Substitutions in a minibinder against a DUF1027 domain-containing protein

Target sequence: MEQNNLVFEVDGTIYELVYNFKDAFQKETFEEKLVDVLKNKPYIVGDISHEKLRLTGFILTKDNNNPKNINNLEDYILEYCNFGAPFFVVKKRNS

Starting binder, 92 residues: RRRRRRLQRRFRRIQREILRRMPARTRERIGRRIGVNAASTPEELLLFFFAHFFYDKFAERHGLSEENDDFEPFSDEELAREGRELIREALA

Co-folded model of the target and the binder:
Amino acid sequence: MEQNNLVFEVDGTIYELVYNFKDAFQKETFEEKLVDVLKNKPYIVGDISHEKLRLTGFILTKDNNNPKNINNLEDYILEYCNFGAPFFVVKKRNS
Amino acid sequence: RRRRRRLQRRFRRIQREILRRMPARTRERIGRRIGVNAASTPEELLLFFFAHFFYDKFAERHGLSEENDDFEPFSDEELAREGRELIREALA
Repeated sequence: MEQNNLVFEVDGTIYELVYNFKDAFQKETFEEKLVDVLKNKPYIVGDISHEKLRLTGFILTKDNNNPKNINNLEDYILEYCNFGAPFFVVKKRNS
Repeated sequence: RRRRRRLQRRFRRIQREILRRMPARTRERIGRRIGVNAASTPEELLLFFFAHFFYDKFAERHGLSEENDDFEPFSDEELAREGRELIREALA
């Protein structure tokens, strides 16, 4: 099966853009906001609010009470993002 | 504000159940149409991406906005019917 998702590299780490709602993703702004603590996260979510990109790190875990579990992304978007706000999800590929 | 958030949650819950019962092949087709790699995405996250995408289409169709809570109520049956139609349109 051919995958249509963007795969890219930042500082030696390979990422895959797995969801890009309303074309929120721009590689340059992602690189500007990508701080070291986020580079250890298997998932990074970016959302656009007031024309500014915010990056938030997520993990995949069986602990459903962890608000940073990627399976709780719906609650994060609903609570912390404006209705219809552009957002994207990238996945770290080489872990 | 609260009415819109409740509607959004209801729609997405119903939509996820519709999509969860579909064959994996069909979900892969939907993913290709809306830009989601179904094969590399955990199921619950995949279902959220789909439900989120289709709620956005539903909201646009009905003129729903972040600032407008003045809309006619929807029954769960109506949400399911609308959700299935949006999926069919995406696959057309």

The site on the target includes a helical stretch where L73, I77 and L78 lie among the acidic E74 and D75, a strand surface carrying V18, Y19, F21, F87 and V89, and a loop bearing F83. The binder meets it with helices 1 and 3 and several loop residues. All structures and binding effects here come from computation, not measurement. Each trial modifies the working design, the best binder so far, and is compared with it.

1. The substitution is E to I at position 66, a binder loop residue that rests against target F83. This variant is predicted to bind much more weakly than the working design. No reliable bound arrangement emerges, so the cause is uncertain, but a branched, nonpolar side chain may suit this loop poorly. E66 stays.

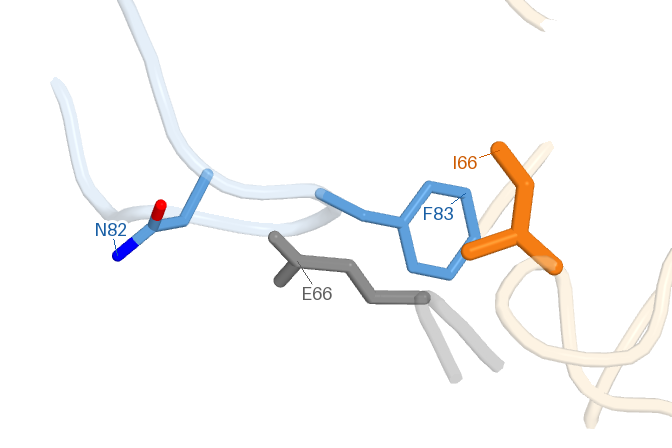
E to I at position 66, overlaid on the earlier pose, with the old side chain gray, the new one orange, and target N82 and F83 blue. Throughout, dashed lines are the polar contacts of just the one model drawn; only those that persist from model to model count as bonds in the text.

2. Two loop residues change, V to A at position 36 and N to G at position 37. V36 lies against target Y19, and N37 hydrogen-bonds to target E16. The expected effect is that binding gets far weaker. The variant cannot be placed with confidence. Shortening both side chains plausibly removes those contacts and loosens the loop, though their shares cannot be separated. Neither is kept.

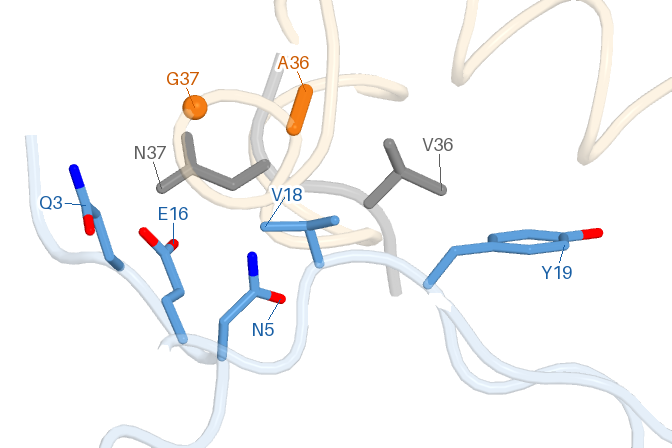
V to A at position 36 and N to G at position 37, overlaid on the earlier pose, with target Q3, N5, E16, V18 and Y19.

3. G to I at position 35 alters a loop residue that only grazes target N5 and V18. This leaves the computed affinity much lower. The model finds no dependable complex. The loop may need glycine's small size or backbone freedom, and G35 stays.

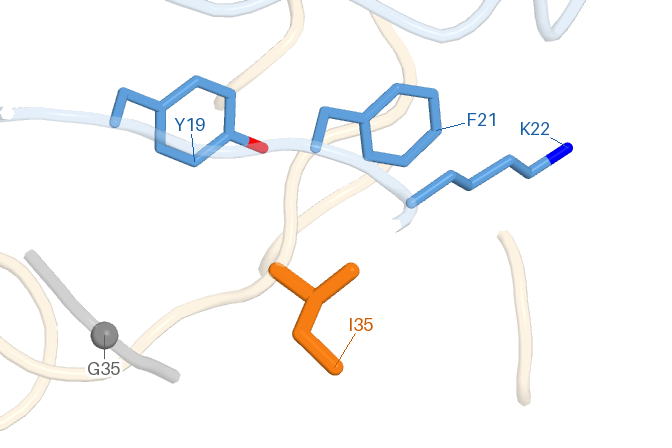
G to I at position 35, overlaid on the earlier pose, with target Y19, F21 and K22.

4. F to W at position 49 changes a helix 3 ring that sits on target V18, Y19 and V89. The substitution is predicted to leave the binder far less able to bind. No trustworthy contacts can be assigned, but the larger indole may not fit a strand surface that accommodates phenylalanine. F49 stays.

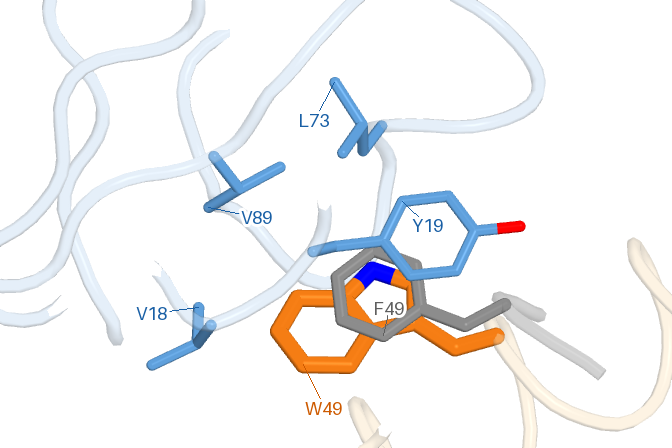
F to W at position 49, with target V18, Y19, L73 and V89.

5. This trial pairs Y to F at position 55, in helix 3, with L to F at position 64, in a loop. Y55 presses on target F83, which L64 only brushes. The variant is predicted to engage the target more tightly than the working design does. Both new rings contact F83, as does binder Q8, and binder R9 gains a salt bridge to target D75. A more nonpolar setting for F83 may help, although neither substitution can be credited alone. Both are carried forward.

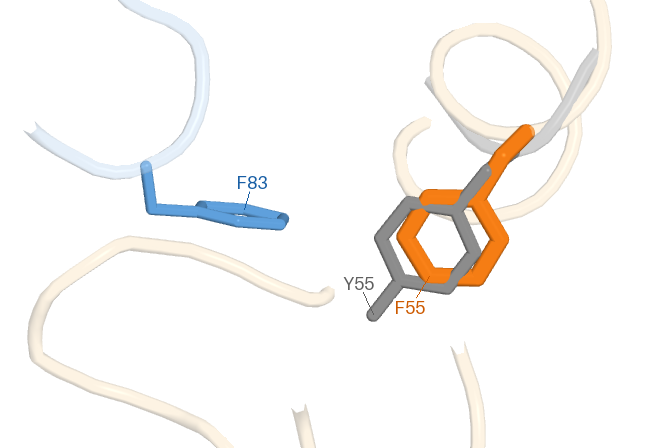
Y to F at position 55, with target F83.

6. R to P at position 16 comes with E to I at position 66. R16, in helix 1, forms a salt bridge with target E74, while E66 now both touches target F83 and hydrogen-bonds to its backbone. Carrying the pair, the binder is expected to bind far worse. Its placement is unresolved. Proline removes the charge and tends to break helices, but I66 was already damaging alone and could suffice. Both are dropped.

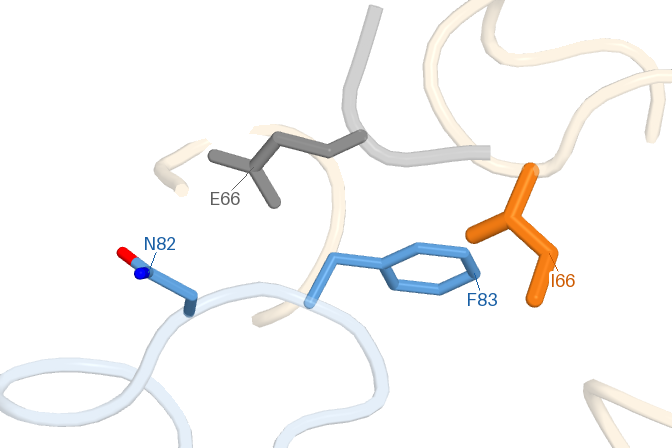
E to I at position 66, overlaid on the earlier pose, with target N82 and F83.

7. The loop substitutions are G to E at position 35 and E to D at position 66. G35 skims target Q3, V18, Y19 and N20, and E66 bonds to the target F83 backbone. The variant is predicted to show much weaker binding. No convincing complex results. Aspartate keeps the charge but may be too short for the hydrogen bond, and losing glycine could explain the result by itself, as in trial 3. Neither is kept.

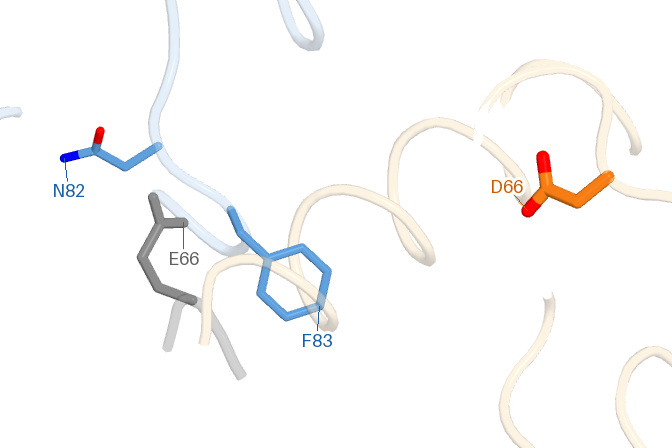
E to D at position 66, overlaid on the earlier pose, with target N82 and F83.

8. Q to L at position 8, in helix 1, accompanies L to Q at position 45, in helix 3. Q8 touches target F83, and L45 lies on target Y43 and I70. The modelled effect is that binding gets much weaker. L8 meets target L78 instead, and Q45 retains only I70. Hydrogen bonds from binder R5 to the target L78 backbone and from binder H52 to target Y19 disappear. A polar amide on a hydrophobic patch is a plausible cause, though it is not isolated. Both are dropped.

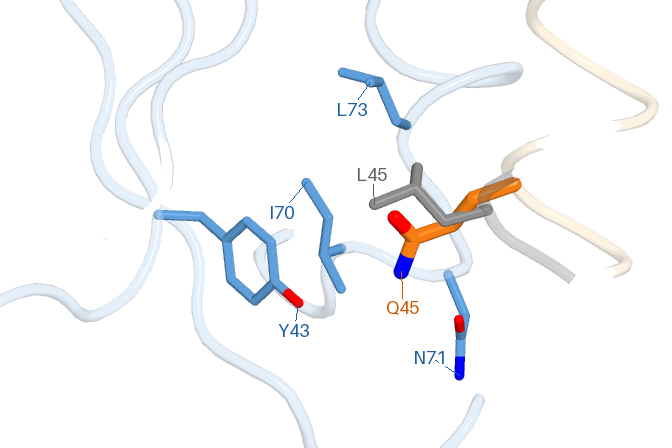
L to Q at position 45, with target Y43, I70, N71 and L73.

9. R to Y at position 16 replaces a helix 1 salt-bridge partner of target E74. This leaves the predicted affinity lower. Y16 hardly reaches E74. Binder R12 settles against E74, but binder Q8 leaves target F83 and binder H52 loses its hydrogen bond to target Y19. A neutral ring probably cannot replace the charge pairing, and R16 stays.

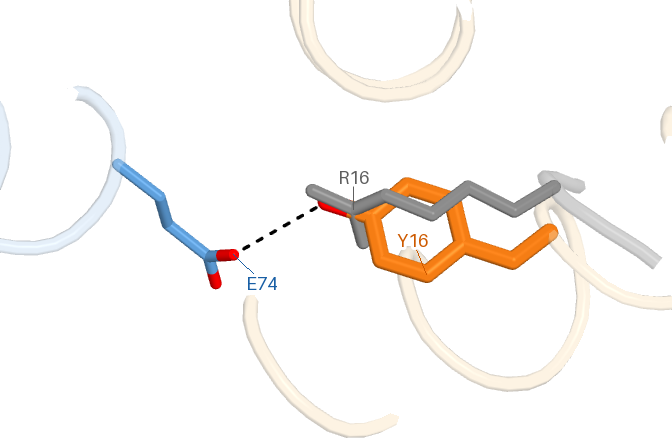
R to Y at position 16, with target E74.

10. R to K at position 32 changes a helix 2 residue that leans on target E2. The substitution is expected to leave the binder about as able to bind as before. K32 makes a backbone-to-backbone hydrogen bond with target Q3, which needs no particular side chain and suggests a tolerant position. The working design keeps R32.

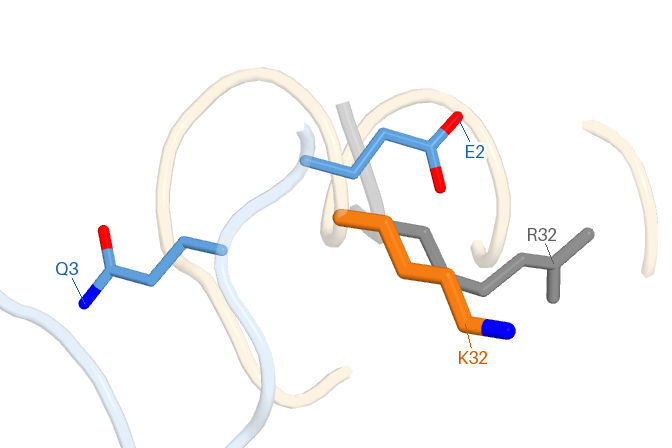
R to K at position 32, with target E2 and Q3.

11. R to A at position 9 is combined with E to L at position 66. R9, in helix 1, pairs with target D75 and lies along target L78, while E66 holds target F83. The variant is predicted to engage the target far less tightly. It has no reliable modelled placement. Alanine cannot form the salt bridge, nor leucine the side-chain hydrogen bond, and trial 1 suggests that losing E66 could be enough. Neither is kept.

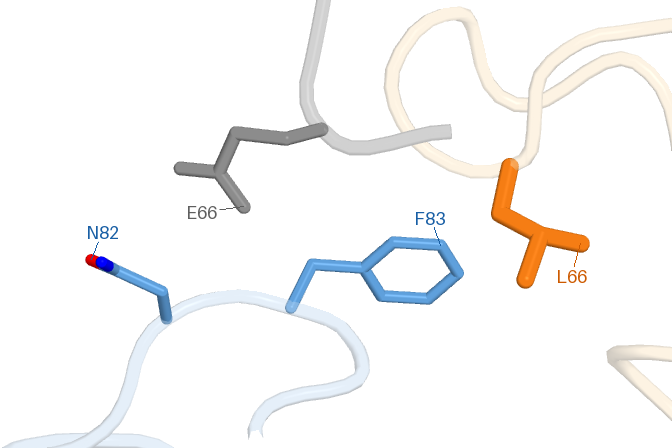
E to L at position 66, overlaid on the earlier pose, with target N82 and F83.

12. F to Y at position 53 adds a hydroxyl to a helix 3 residue that has a backbone hydrogen bond to target Y19. Carrying it, the binder is expected to bind better than the working design. That bond persists, and binder Q8 gains contact with target L78. The hydroxyl has no evident target partner, so the local contacts do not explain the gain. Y53 is carried forward.

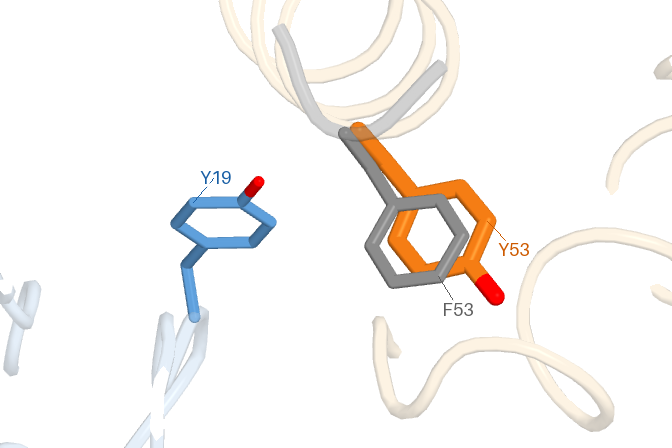
F to Y at position 53, with target Y19.

13. The substitutions are R to L at position 12 and F to L at position 64. R12, in helix 1, forms a salt bridge with target E74, and F64 rests on target F83. The variant is predicted to show stronger binding. L12 lies against target E74 and L78, while L64 only grazes F83. Binder R5 gains contact with F83 and a hydrogen bond to the target C81 backbone, binder L45 reaches target L73, and binder R32 loses a backbone bond to target Q3. Helix 1 may seat better without R12, though the two effects are not separated. Both are carried forward.

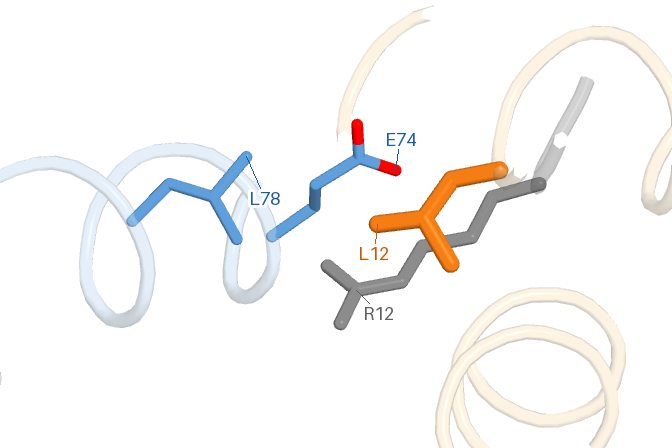
R to L at position 12, with target E74 and L78.

14. R to V at position 5 comes with F to V at position 55. R5, in helix 1, hydrogen-bonds to the backbones of target L78 and C81 and touches L78 and F83, and binder F55 also meets F83. The expected effect is that binding gets weaker. Neither valine keeps a lasting target contact, probably because both are too short. Binder Y53 loses its bond to target Y19, although binder R9 gains a salt bridge to target E74. Both are dropped.

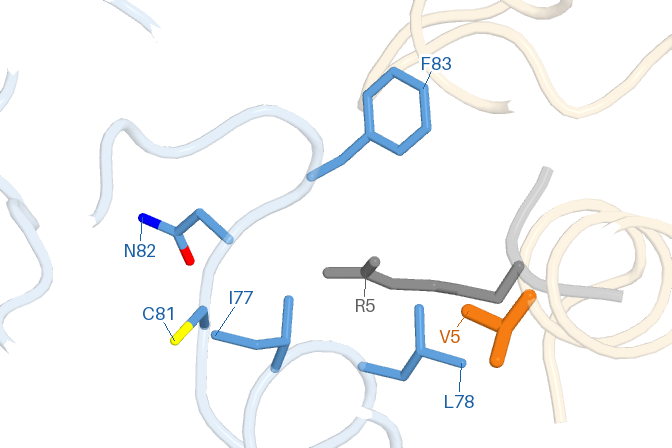
R to V at position 5, with target I77, L78, C81, N82 and F83.

15. D to N at position 56 is paired with L to R at position 64. D56, in helix 3, sits against target F21, and L64 brushes target F83. The computed affinity stays about where it was. N56 keeps the F21 contact, suggesting that shape matters more than charge there. R64 finds no stable partner, and binder E66 loses its hydrogen bond to F83, so that bond alone may not explain the sensitivity of position 66. The working design is unchanged.

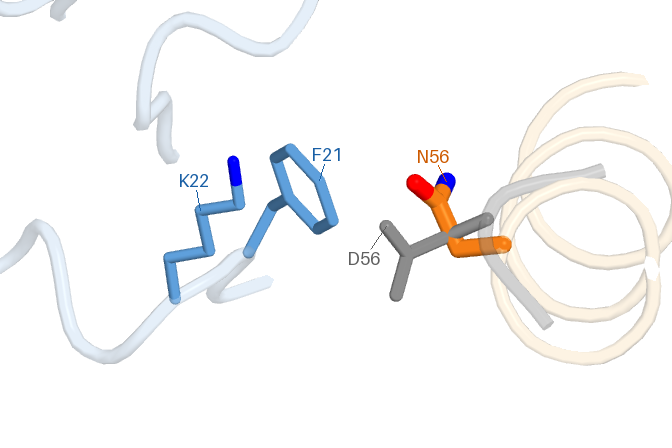
D to N at position 56, with target F21 and K22.

16. L to E at position 12 accompanies R to H at position 32. L12 contacts target E74 and L78, and R32 skims target M1, E2 and Q3. The pair is predicted to leave the binder about equally able to bind. E12 sits near the like charge of E74, and H32 has no persistent contact. Binder A59 gains target F83, but binder F49 leaves target V18, and binder H52 and Y53 lose their bonds to target Y19. These contacts do not explain the even outcome, which cautions against crediting leucine's packing for trial 13. Neither is kept.

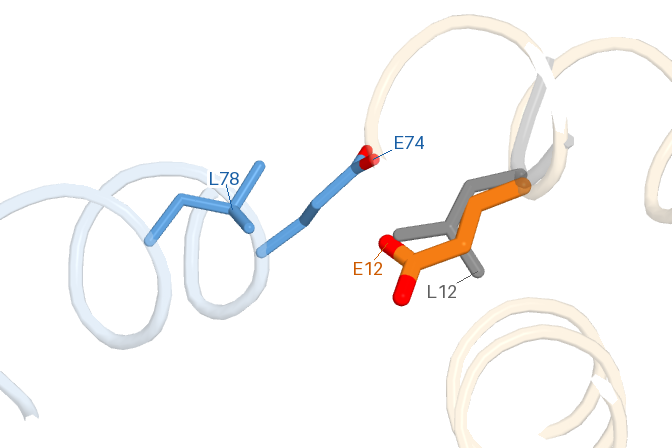
L to E at position 12, with target E74 and L78.

17. F to M at position 48 is combined with E to H at position 66. F48, in helix 3, nestles among target L73, E74, I77 and F87, and E66 touches and hydrogen-bonds to target F83. The variant is predicted to engage the target far less tightly. M48 keeps the helical contacts but loses F87, and H66 only brushes target N82 and F83. Losing either the ring that spans helix and strand or the loop glutamate could be responsible. Both are dropped.

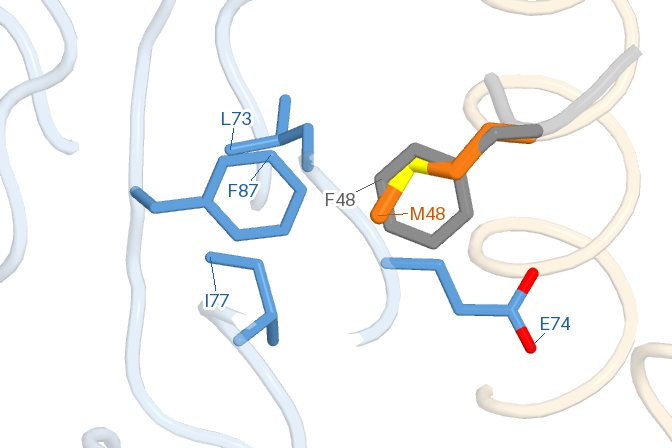
F to M at position 48, with target L73, E74, I77 and F87.

The best design overall is that of trial 13, with a confidently modelled interface and much stronger predicted binding than the start. It carries R to L at position 12, F to Y at position 53 and Y to F at position 55, with position 64 back at leucine.

Final sequence: RRRRRRLQRRFLRIQREILRRMPARTRERIGRRIGVNAASTPEELLLFFFAHYFFDKFAERHGLSEENDDFEPFSDEELAREGRELIREALA

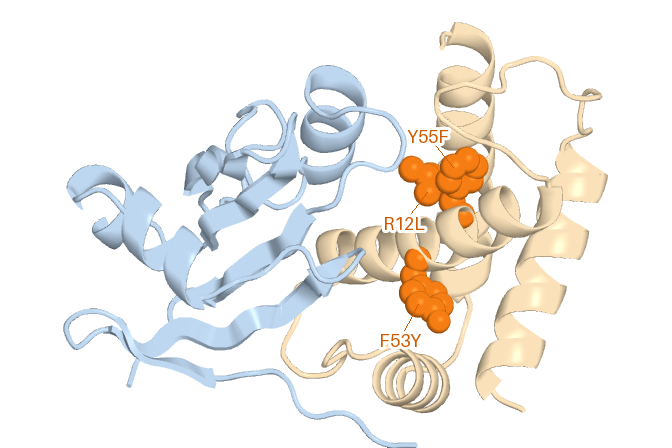
The whole final complex, with the target pale blue, the binder pale orange, and side chains that differ from the start as orange spheres.

The predictions favor a binder whose helix 3 lays nonpolar side chains across the target: L45 on target I70 and L73, F48 between the target's helix and F87, and F49 on target V18, Y19 and V89. Binder H52 and Y53 add hydrogen bonds to Y19, with tyrosine preferred to phenylalanine at 53. Around target F83, the predictions favor phenylalanine at 55, a long arginine at 5 and glutamate at 66, where every variant with a replacement fares far worse. On helix 1, they favor arginines at 9 and 16 facing target D75 and E74, while position 12 needs no positive charge. Binder positions 32, 56 and 64 appear tolerant of the substitutions tried. The predictions argue against replacing G35 or E66, enlarging F49 to tryptophan, or putting tyrosine at 16. On the less direct evidence of paired substitutions, they also disfavor a polar residue at 45, methionine at 48, and shorter side chains at 5, 36, 37 and 55.